User: The target is a four-helix bundle protein from an unclassified Actinomadura. Its site is mostly helical, mixing hydrophobic side chains with many arginines.

Target sequence: MTCTGVEPVETAVLDVRLREHHRRCLPALSRLRMLAKDGWETKVDVRAATAEVMGELSAAESILLAALAGNVRRDALANFLGRRVNRLAIVAEHAAATADAKDLPALRRLLYQFHALAEAMWKVQLSLQTPNP

Starting minibinder: MSEEEEILKLIQLAFFIAFLFAELGDKEGADVEYDEAMEIMNSDAPLEEIQEKAIELLNEVAEKFNVDLEDIYEDFLEEMNQ

Modelled complex:
């Protein structure tokens, strides 16, 4: 394990792990999206769905931060991801606490930020699969 | 611009798009516009082309839904600093 690059198997394992976390959060994201669109008629368990998404995103972040530690210019990406996950955890806890108050704007803000964070992690993961010349 | 700088700019743009559409709420047709924005963000185009197409779409969205894109951007910057 020298500084000559990442083994193809290690990259493939990283990709599989991240794809699993992304896939596992999709049903909860879909339920939250339906709630944000249709209102409380769907009776989505906001606390459970929010915790499920946050759990998967936090796990994916841990994997990505470990991978970014080995890159030459990774501080900006790592700091951005860490800050967004920390902020999103606070927003998610608030949305779950106010679920009975039917604060749809707060839920919509949470949903879109979940989506953006998932996309951001995907883009970071793809960048780690590209060899550096 | 480095590859890492390009990725960071794409990510920040994705978060701004998310912030904008969160402000639009459940307005009719917003879901379709969001899907279009994400198609642009996930295209194989160079960063500059993605930014140009995304900004063009966001200006169309702002006009369609009667929102001030610059005011929303200022709010977004405040959010990102928390």
């Amino acid at each position: 394990m020298t500084c000559t690059g990442v083994e193809p198997v290690e990259t493939a394992v990283l990709d599989v792990r991240l794809r699993e976390h992304h896939r596992r959060c999709l049903p909860a994201l879909s339920r939250l999206r339906m709630l944000a669109k249709d209102g409380w008629e769907t009776k989505v368990d906001v606390r459970a769905a929010t915790a499920e998404v946050m759990g998967e995103l936090s796990a994916a972040e841990s994997i990505l931060l470990a991978a970014l530690a080995g890159n030459v210019r990774r501080d900006a990406l790592a700091n951005f991801l860490g800050r967004r996950v920390n902020r999103l955890a606070i927003v998610a806890e608030h949305a779950a606490a106010t679920a009975d108050a039917k604060d749809l704007p707060a839920l919509r803000r949470l949903l879109y930020q979940f989506h953006a964070l998932a996309e951001a992690m995907w883009k970071v993961q793809l960048s780690l699969q590209t060899p550096n010349p | 611009m480095s590859e890492e700088e390009e990725i960071l700019k794409l990510i920040q743009l994705a978060f701004f798009i998310a912030f904008l559409f969160a402000e639009l709420g459940d307005k009719e047709g917003a879901d379709v516009e969001y899907d279009e924005a994400m198609e642009i963000m996930n295209s194989d185009a160079p960063l500059e082309e993605i930014q140009e197409k995304a900004i063009e779409l966001l200006n169309e969205v702002a006009e369609k839904f009667n929102v001030d894109l610059e005011d929303i951007y200022e709010d977004f910057l405040e959010e990102m600093n928390q």

What happens with the binder mutations Leu8 to Glu and Leu10 to Asp?

Expert: All structures and binding changes here are computed predictions, not measurements. This variant is a poorer predicted binder. Leu8 rests against the target's Leu77 and Phe80, whereas Glu8 hardly reaches that patch. Asp10 forms a salt bridge with target Lys123, but that apparently cannot repay the lost hydrophobic packing. The start remains the working design.

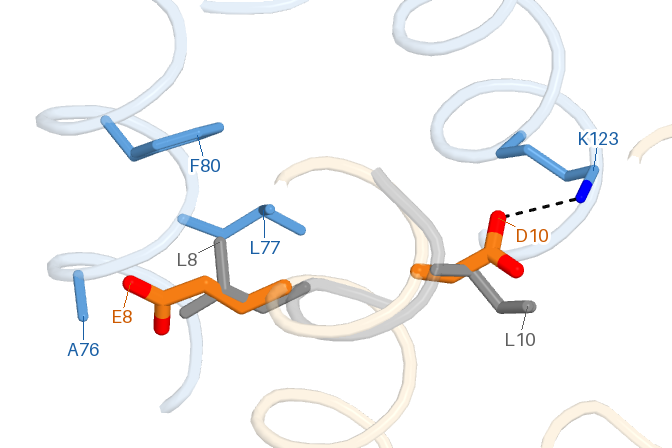
Leu8 to Glu and Leu10 to Asp, old side chains gray and new orange, with target Ala76, Leu77, Phe80 and Lys123 in blue. Throughout, dashed lines are the polar contacts of just the one model drawn; the text goes by what most predictions agree on, which may be fewer bonds.

User: What about Leu8 to Met and Gly25 to Asn?

Expert: That is a better predicted binder and becomes the working design. Met8 keeps the target's Leu77 and Phe80 and adds Ala76. In the binder's loop, Asn25 packs against target Arg108 and makes a backbone hydrogen bond, where glycine only grazes it. Either mutation could account for the gain.

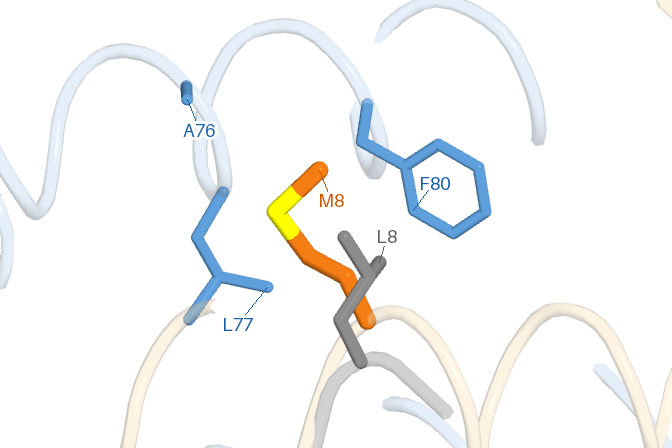
Leu8 to Met, with target Ala76, Leu77 and Phe80.

User: From there, Gln12 to Met, Phe21 to Tyr, Asn25 to Val and Asn42 to Met?

Expert: The result is a poorer predicted binder. Met12 gains packing on target Phe80, and Tyr21 keeps target Tyr112. However, Val25 and Met42 replace hydrogen bonds to the target's Arg108 and Glu119 with packing alone, which may suit those charged residues less.

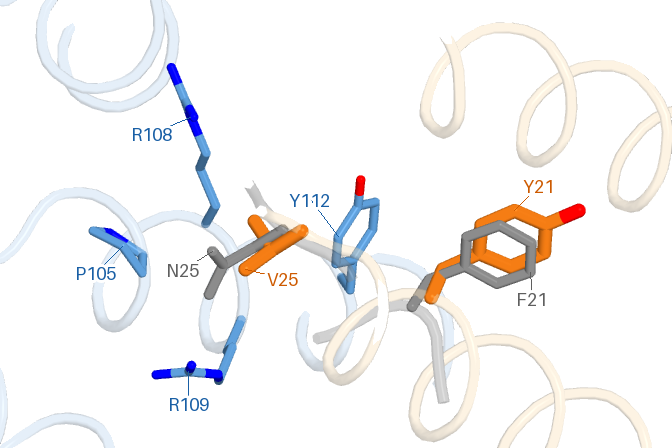
Asn25 to Val and Phe21 to Tyr, with target Pro105, Arg108 and Tyr112.

User: Phe15 to Leu with Asn25 to Arg?

Expert: This is a much poorer predicted binder, with no reliable bound arrangement to inspect. In the working design, Phe15 on the first helix lies among the target's Arg84, Gln113, Ala116 and Leu117. Leucine may underfill that space, and Arg25 may repel target Arg108.

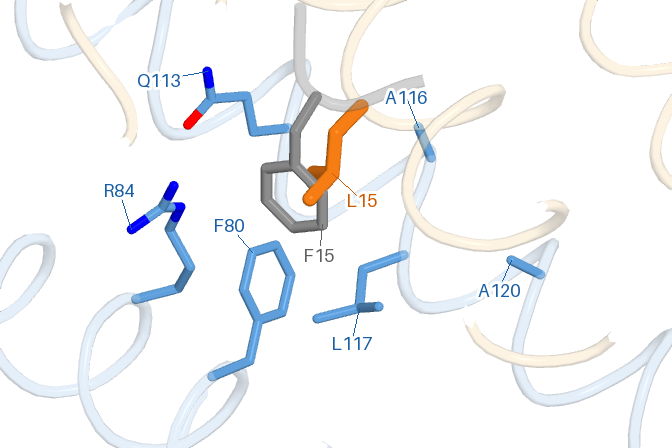
Phe15 to Leu, with target Phe80, Arg84, Ala116 and Leu117.

User: And Gln12 to Met with Phe15 to Gln?

Expert: They make a poorer predicted binder. Met12 packs against target Phe80, and Gln15 hydrogen-bonds to the target's Arg84 and Gln113, but loses the ring's contacts with Ala116 and Leu117. Polar bonds seem a weak substitute for filling this hydrophobic spot.

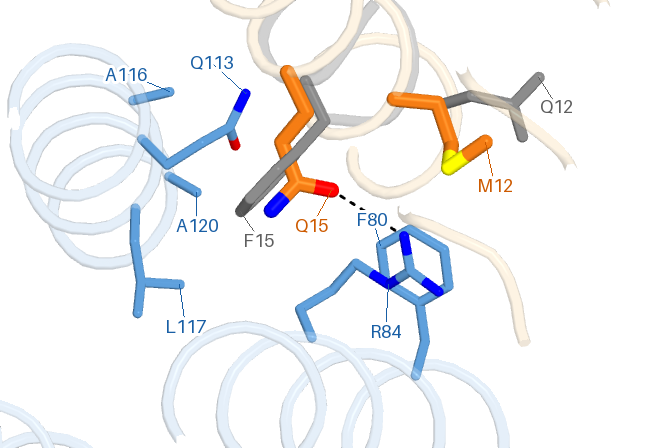
Phe15 to Gln and Gln12 to Met, with target Phe80, Arg84, Gln113 and Leu117.

User: How about Glu4 to Asp, Ile11 to Met, Asp26 to Glu and Tyr34 to Ser?

Expert: It is a poorer predicted binder. Asp4 gains a salt bridge to target Arg74 but loses a hydrogen bond to the target's Leu77 backbone. Met11 adds target Leu81, and Glu26 finds no steady partner. On the second helix, Ser34 gives up tyrosine's packing on the target's Tyr112 and His115, a plausible cost.

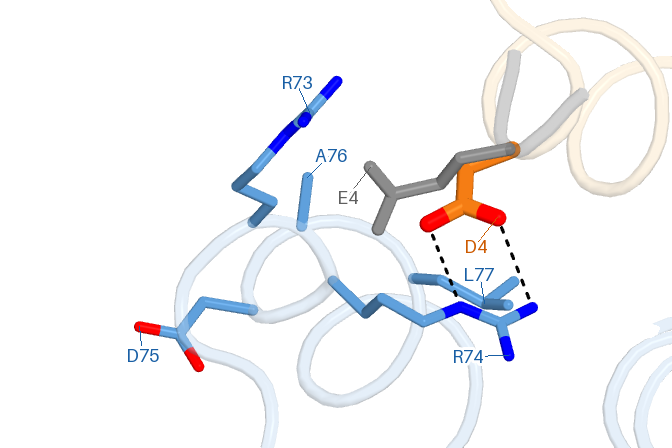
Glu4 to Asp, with target Arg74, Ala76 and Leu77.

User: Met8 to Ile, Asp26 to Tyr, Tyr34 to Phe and Glu79 to Gln?

Expert: Predicted binding is about the same, so the working design stays. Ile8 covers the same patch as methionine, and position 26 still only brushes target Arg108. Phe34 keeps the ring contacts without the hydrogen bond to target His115, while Gln79 loses a salt bridge to target Arg87. Neither polar bond looks essential here.

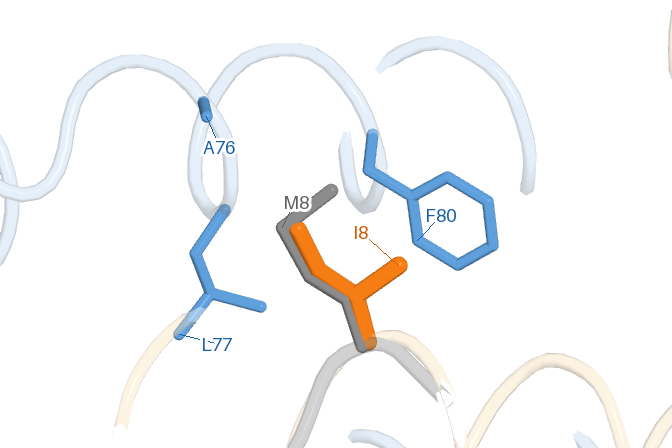
Met8 to Ile, with target Ala76, Leu77 and Phe80.

User: What do Ile11 to Leu, Ala14 to Ser, Ala22 to Gly and Asn25 to Gly do?

Expert: They give a better predicted binder, and all four enter the working design. Leu11 keeps the target's Phe80 and Ala120 and adds Lys123, while position 14 remains marginal. The glycines surrender packing on the target's Arg109 and Arg108, but binder Asp26 now lies against Arg108, and binder Phe15 gains target Phe80 and Ala120. Smaller side chains may let the helix settle differently, though no mutation can be credited alone.

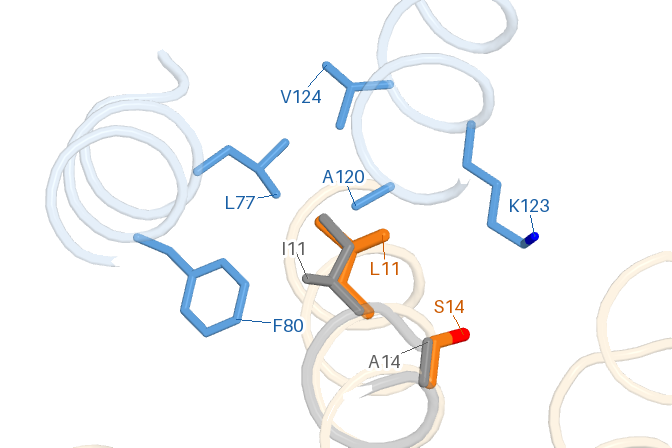
Ile11 to Leu and Ala14 to Ser, with target Phe80, Ala120 and Lys123.

User: Then Glu3 to Arg and Gly22 to Ala?

Expert: That pair yields a much poorer predicted binder, which cannot be placed confidently. Glu3 forms a salt bridge with target Arg74, so reversing its charge could cause repulsion. Earlier designs accommodate Ala22, making Arg3 the likelier cause.

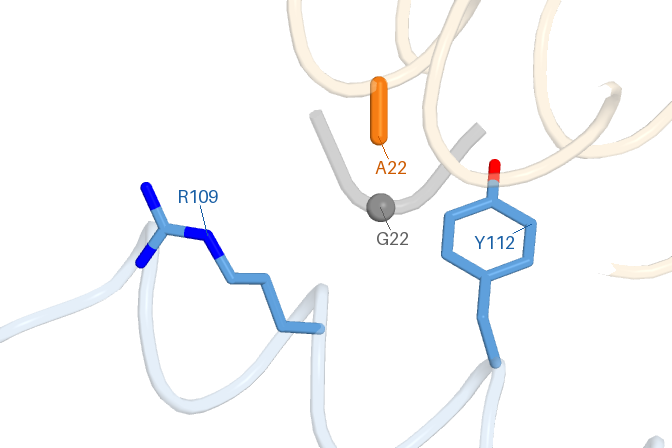
Gly22 to Ala, overlaid on the working design's pose, with target Arg109 and Tyr112.

User: Met80 to Trp and Gln82 to Tyr?

Expert: This is a comparable predicted binder and is not kept. On the binder's fourth helix, Trp80 touches the target's Phe80 and Arg84 as methionine does, adding a backbone hydrogen bond. Tyr82 packs against target Arg87, which glutamine only skims. The extra contacts bring no evident benefit.

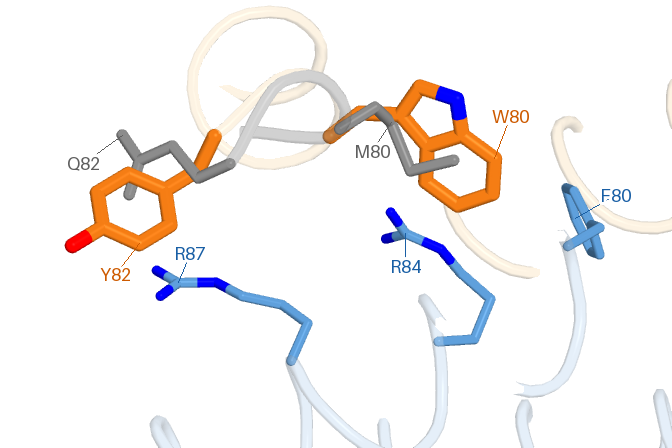
Met80 to Trp and Gln82 to Tyr, with target Phe80, Arg84 and Arg87.

User: Ala18 to Phe and Glu79 to Trp?

Expert: The variant is a much poorer predicted binder, lacking a dependable pose. Ala18 sits against target Tyr112, where a ring may not fit. Trp79 also removes the charge that pairs with target Arg87.

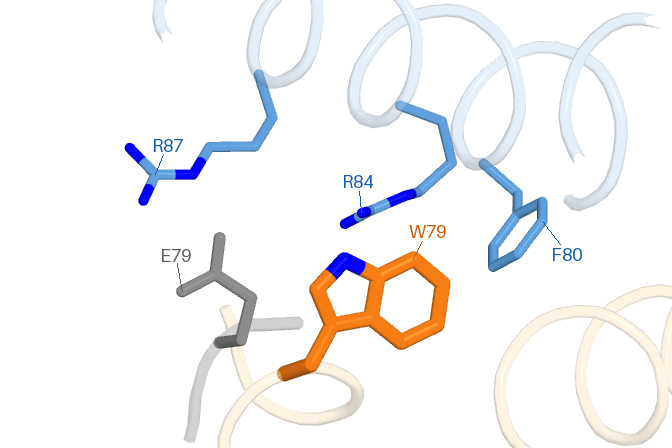
Glu79 to Trp, overlaid on the working design's pose, with target Phe80, Arg84 and Arg87.

User: Ala18 to Ile and Gln82 to Gly?

Expert: This too is a much poorer predicted binder with an uncertain pose. Gln82 hardly contacts the target, so the likelier problem is branched Ile18 crowding target Tyr112.

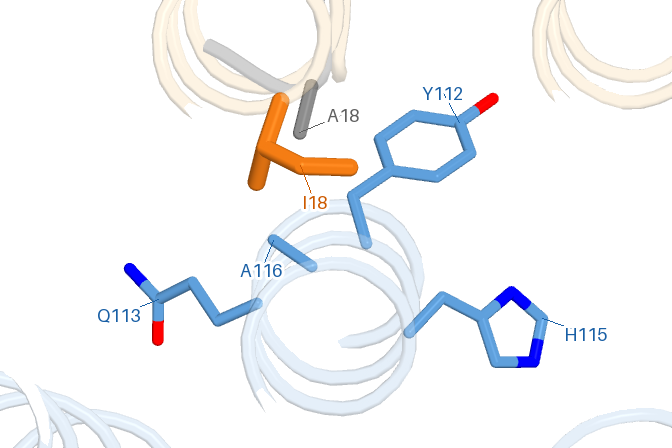
Ala18 to Ile, with target Tyr112, Gln113, His115 and Ala116.

User: What about Phe21 to Trp and Met80 to Tyr?

Expert: Predicted binding is essentially unchanged, and the working design stands. Trp21 retains target Tyr112, and Tyr80 retains the target's Phe80 and Arg84, suggesting room for larger rings. Binder Asp26 loses its salt bridge to target Arg108 without a net penalty.

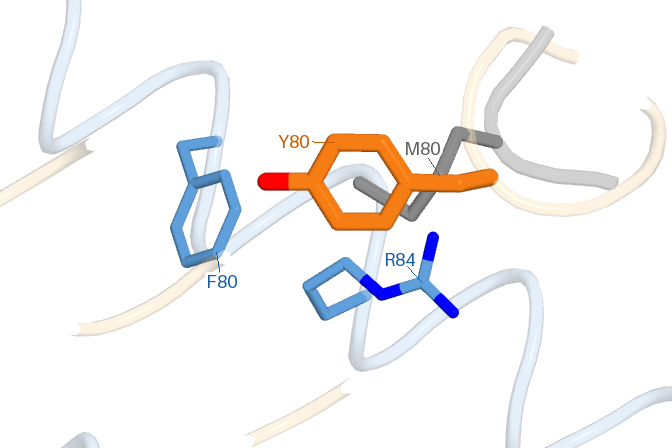
Met80 to Tyr, with target Phe80 and Arg84.

User: Glu3 to Met, Phe15 to Trp, Gly22 to Arg and Asp26 to Glu?

Expert: Together they make a much poorer predicted binder, with no trustworthy contacts to read. Met3 cannot form the salt bridge to target Arg74, Trp15 may overfill phenylalanine's space, and Arg22 would bring bulk and positive charge near target Arg109.

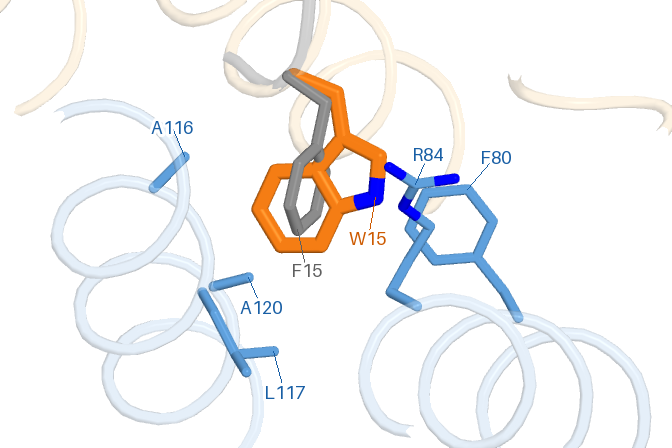
Phe15 to Trp, overlaid on the working design's pose, with target Phe80, Arg84 and Leu117.

User: Gln12 to Leu and Tyr34 to Gln?

Expert: That is a much poorer predicted binder. Leu12 preserves contact with target Phe80. Gln34 touches and hydrogen-bonds to target Tyr112 but loses His115, and binder Asp26 parts from target Arg108. A ring spanning the target's Tyr112 and His115 seems hard to replace.

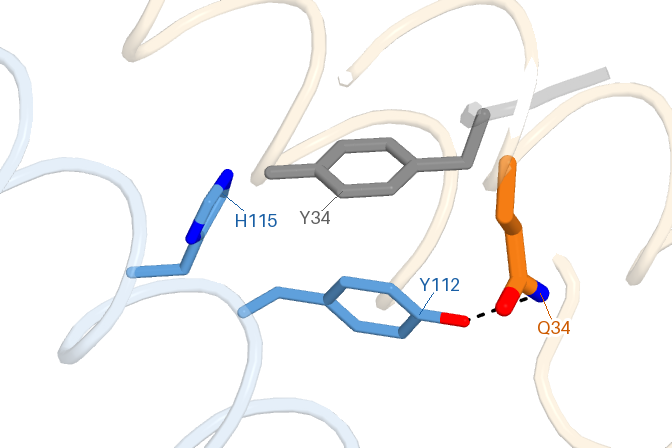
Tyr34 to Gln, with target Tyr112 and His115.

User: Leu10 to Met, Phe15 to Thr, Asp26 to Asn and Tyr34 to Phe?

Expert: A much poorer predicted binder results. Met10 and Phe34 keep their predecessors' packing, while Asn26 shifts from target Arg108 to Leu104 and Pro105. Thr15 holds only the target's Arg84, losing Phe80, Ala116, Leu117 and Ala120. That is probably the main cost, although binder Glu3 and Glu4 lose polar bonds too.

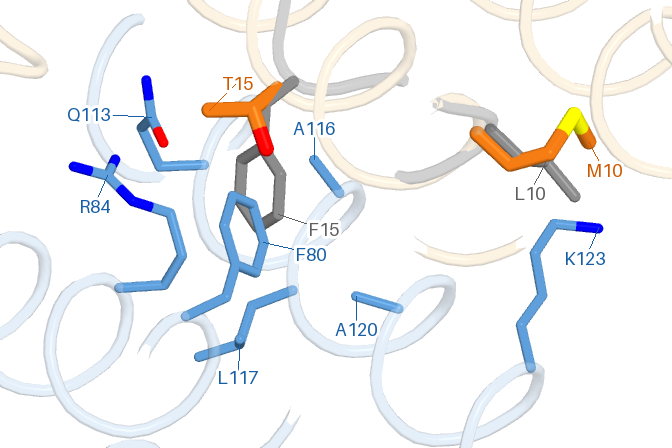
Phe15 to Thr and Leu10 to Met, with target Phe80, Arg84, Leu117 and Lys123.

User: Phe21 to Tyr and Tyr34 to Ser?

Expert: It is a much poorer predicted binder. Tyr21 still lies against target Tyr112, but short Ser34 scarcely reaches it and loses target His115. Binder Glu3 also loses its salt bridge. The missing ring at position 34 is again the likely explanation.

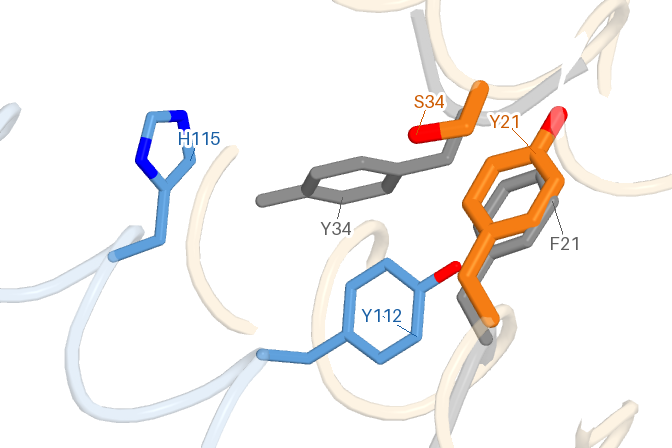
Tyr34 to Ser and Phe21 to Tyr, with target Tyr112 and His115.

User: Leu10 to Gln, Gly22 to Asn, Asp26 to Asn and Asp31 to Ala?

Expert: These give a much poorer predicted binder whose placement is unresolved. In the working design, Leu10 packs against target Lys123, Asp26 pairs with target Arg108, and Asp31 hydrogen-bonds to target Tyr112. Disturbing them all while enlarging position 22 may be too much.

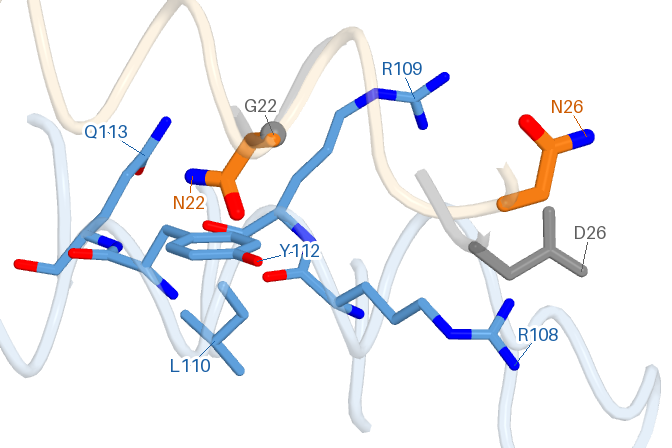
Gly22 to Asn and Asp26 to Asn, overlaid on the working design's pose, with target Arg108, Arg109 and Tyr112.

User: Leu11 to Ile and Met38 to Ile?

Expert: This is about as good a predicted binder, and it is not adopted. Ile11 keeps the target's Phe80, Ala120 and Lys123, and Ile38 keeps target His115. Similar hydrophobic side chains appear to serve, even though binder Glu3 and Glu4 lose contacts.

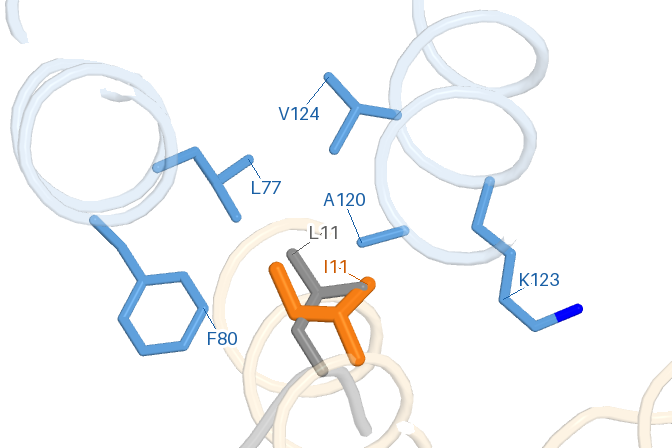
Leu11 to Ile, with target Phe80, Ala120 and Lys123.

User: Which design is best overall?

Expert: The working design, a much better predicted binder than the start, with a confidently modelled interface. It carries Leu8 to Met, Ile11 to Leu, Ala14 to Ser and Ala22 to Gly, with position 25 back at glycine.

Final sequence: MSEEEEIMKLLQLSFFIAFLFGELGDKEGADVEYDEAMEIMNSDAPLEEIQEKAIELLNEVAEKFNVDLEDIYEDFLEEMNQ

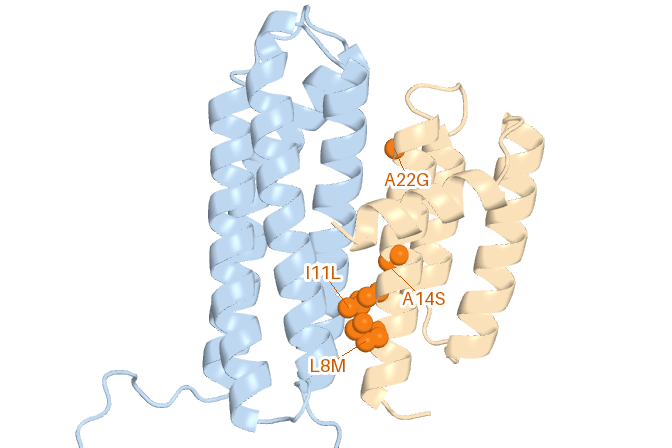
The final complex, target pale blue and binder pale orange, with side chains that differ from the start as orange spheres.

User: What does this target want from a binder?

Expert: The mutations come in groups, so individual preferences are inferred. The predictions favor a hydrophobic face on the binder's first helix: Met or Ile at 8, Leu or Ile at 11, and especially Phe at 15, covering the target's Leu77, Phe80, Leu117 and Ala120. Around the target's Tyr112 and His115, they favor aromatic rings at binder positions 21 and 34, with small residues at 18 and 22. Acidic binder residues at 3, 26 and 79 complement the target's arginines, though each salt bridge can be lost without a net cost, and binder position 80 accepts several large side chains.

The predictions argue against charge at binder position 8, replacing Phe15, bulk at 18, removing the ring at 34, and positive charges facing the target's arginines.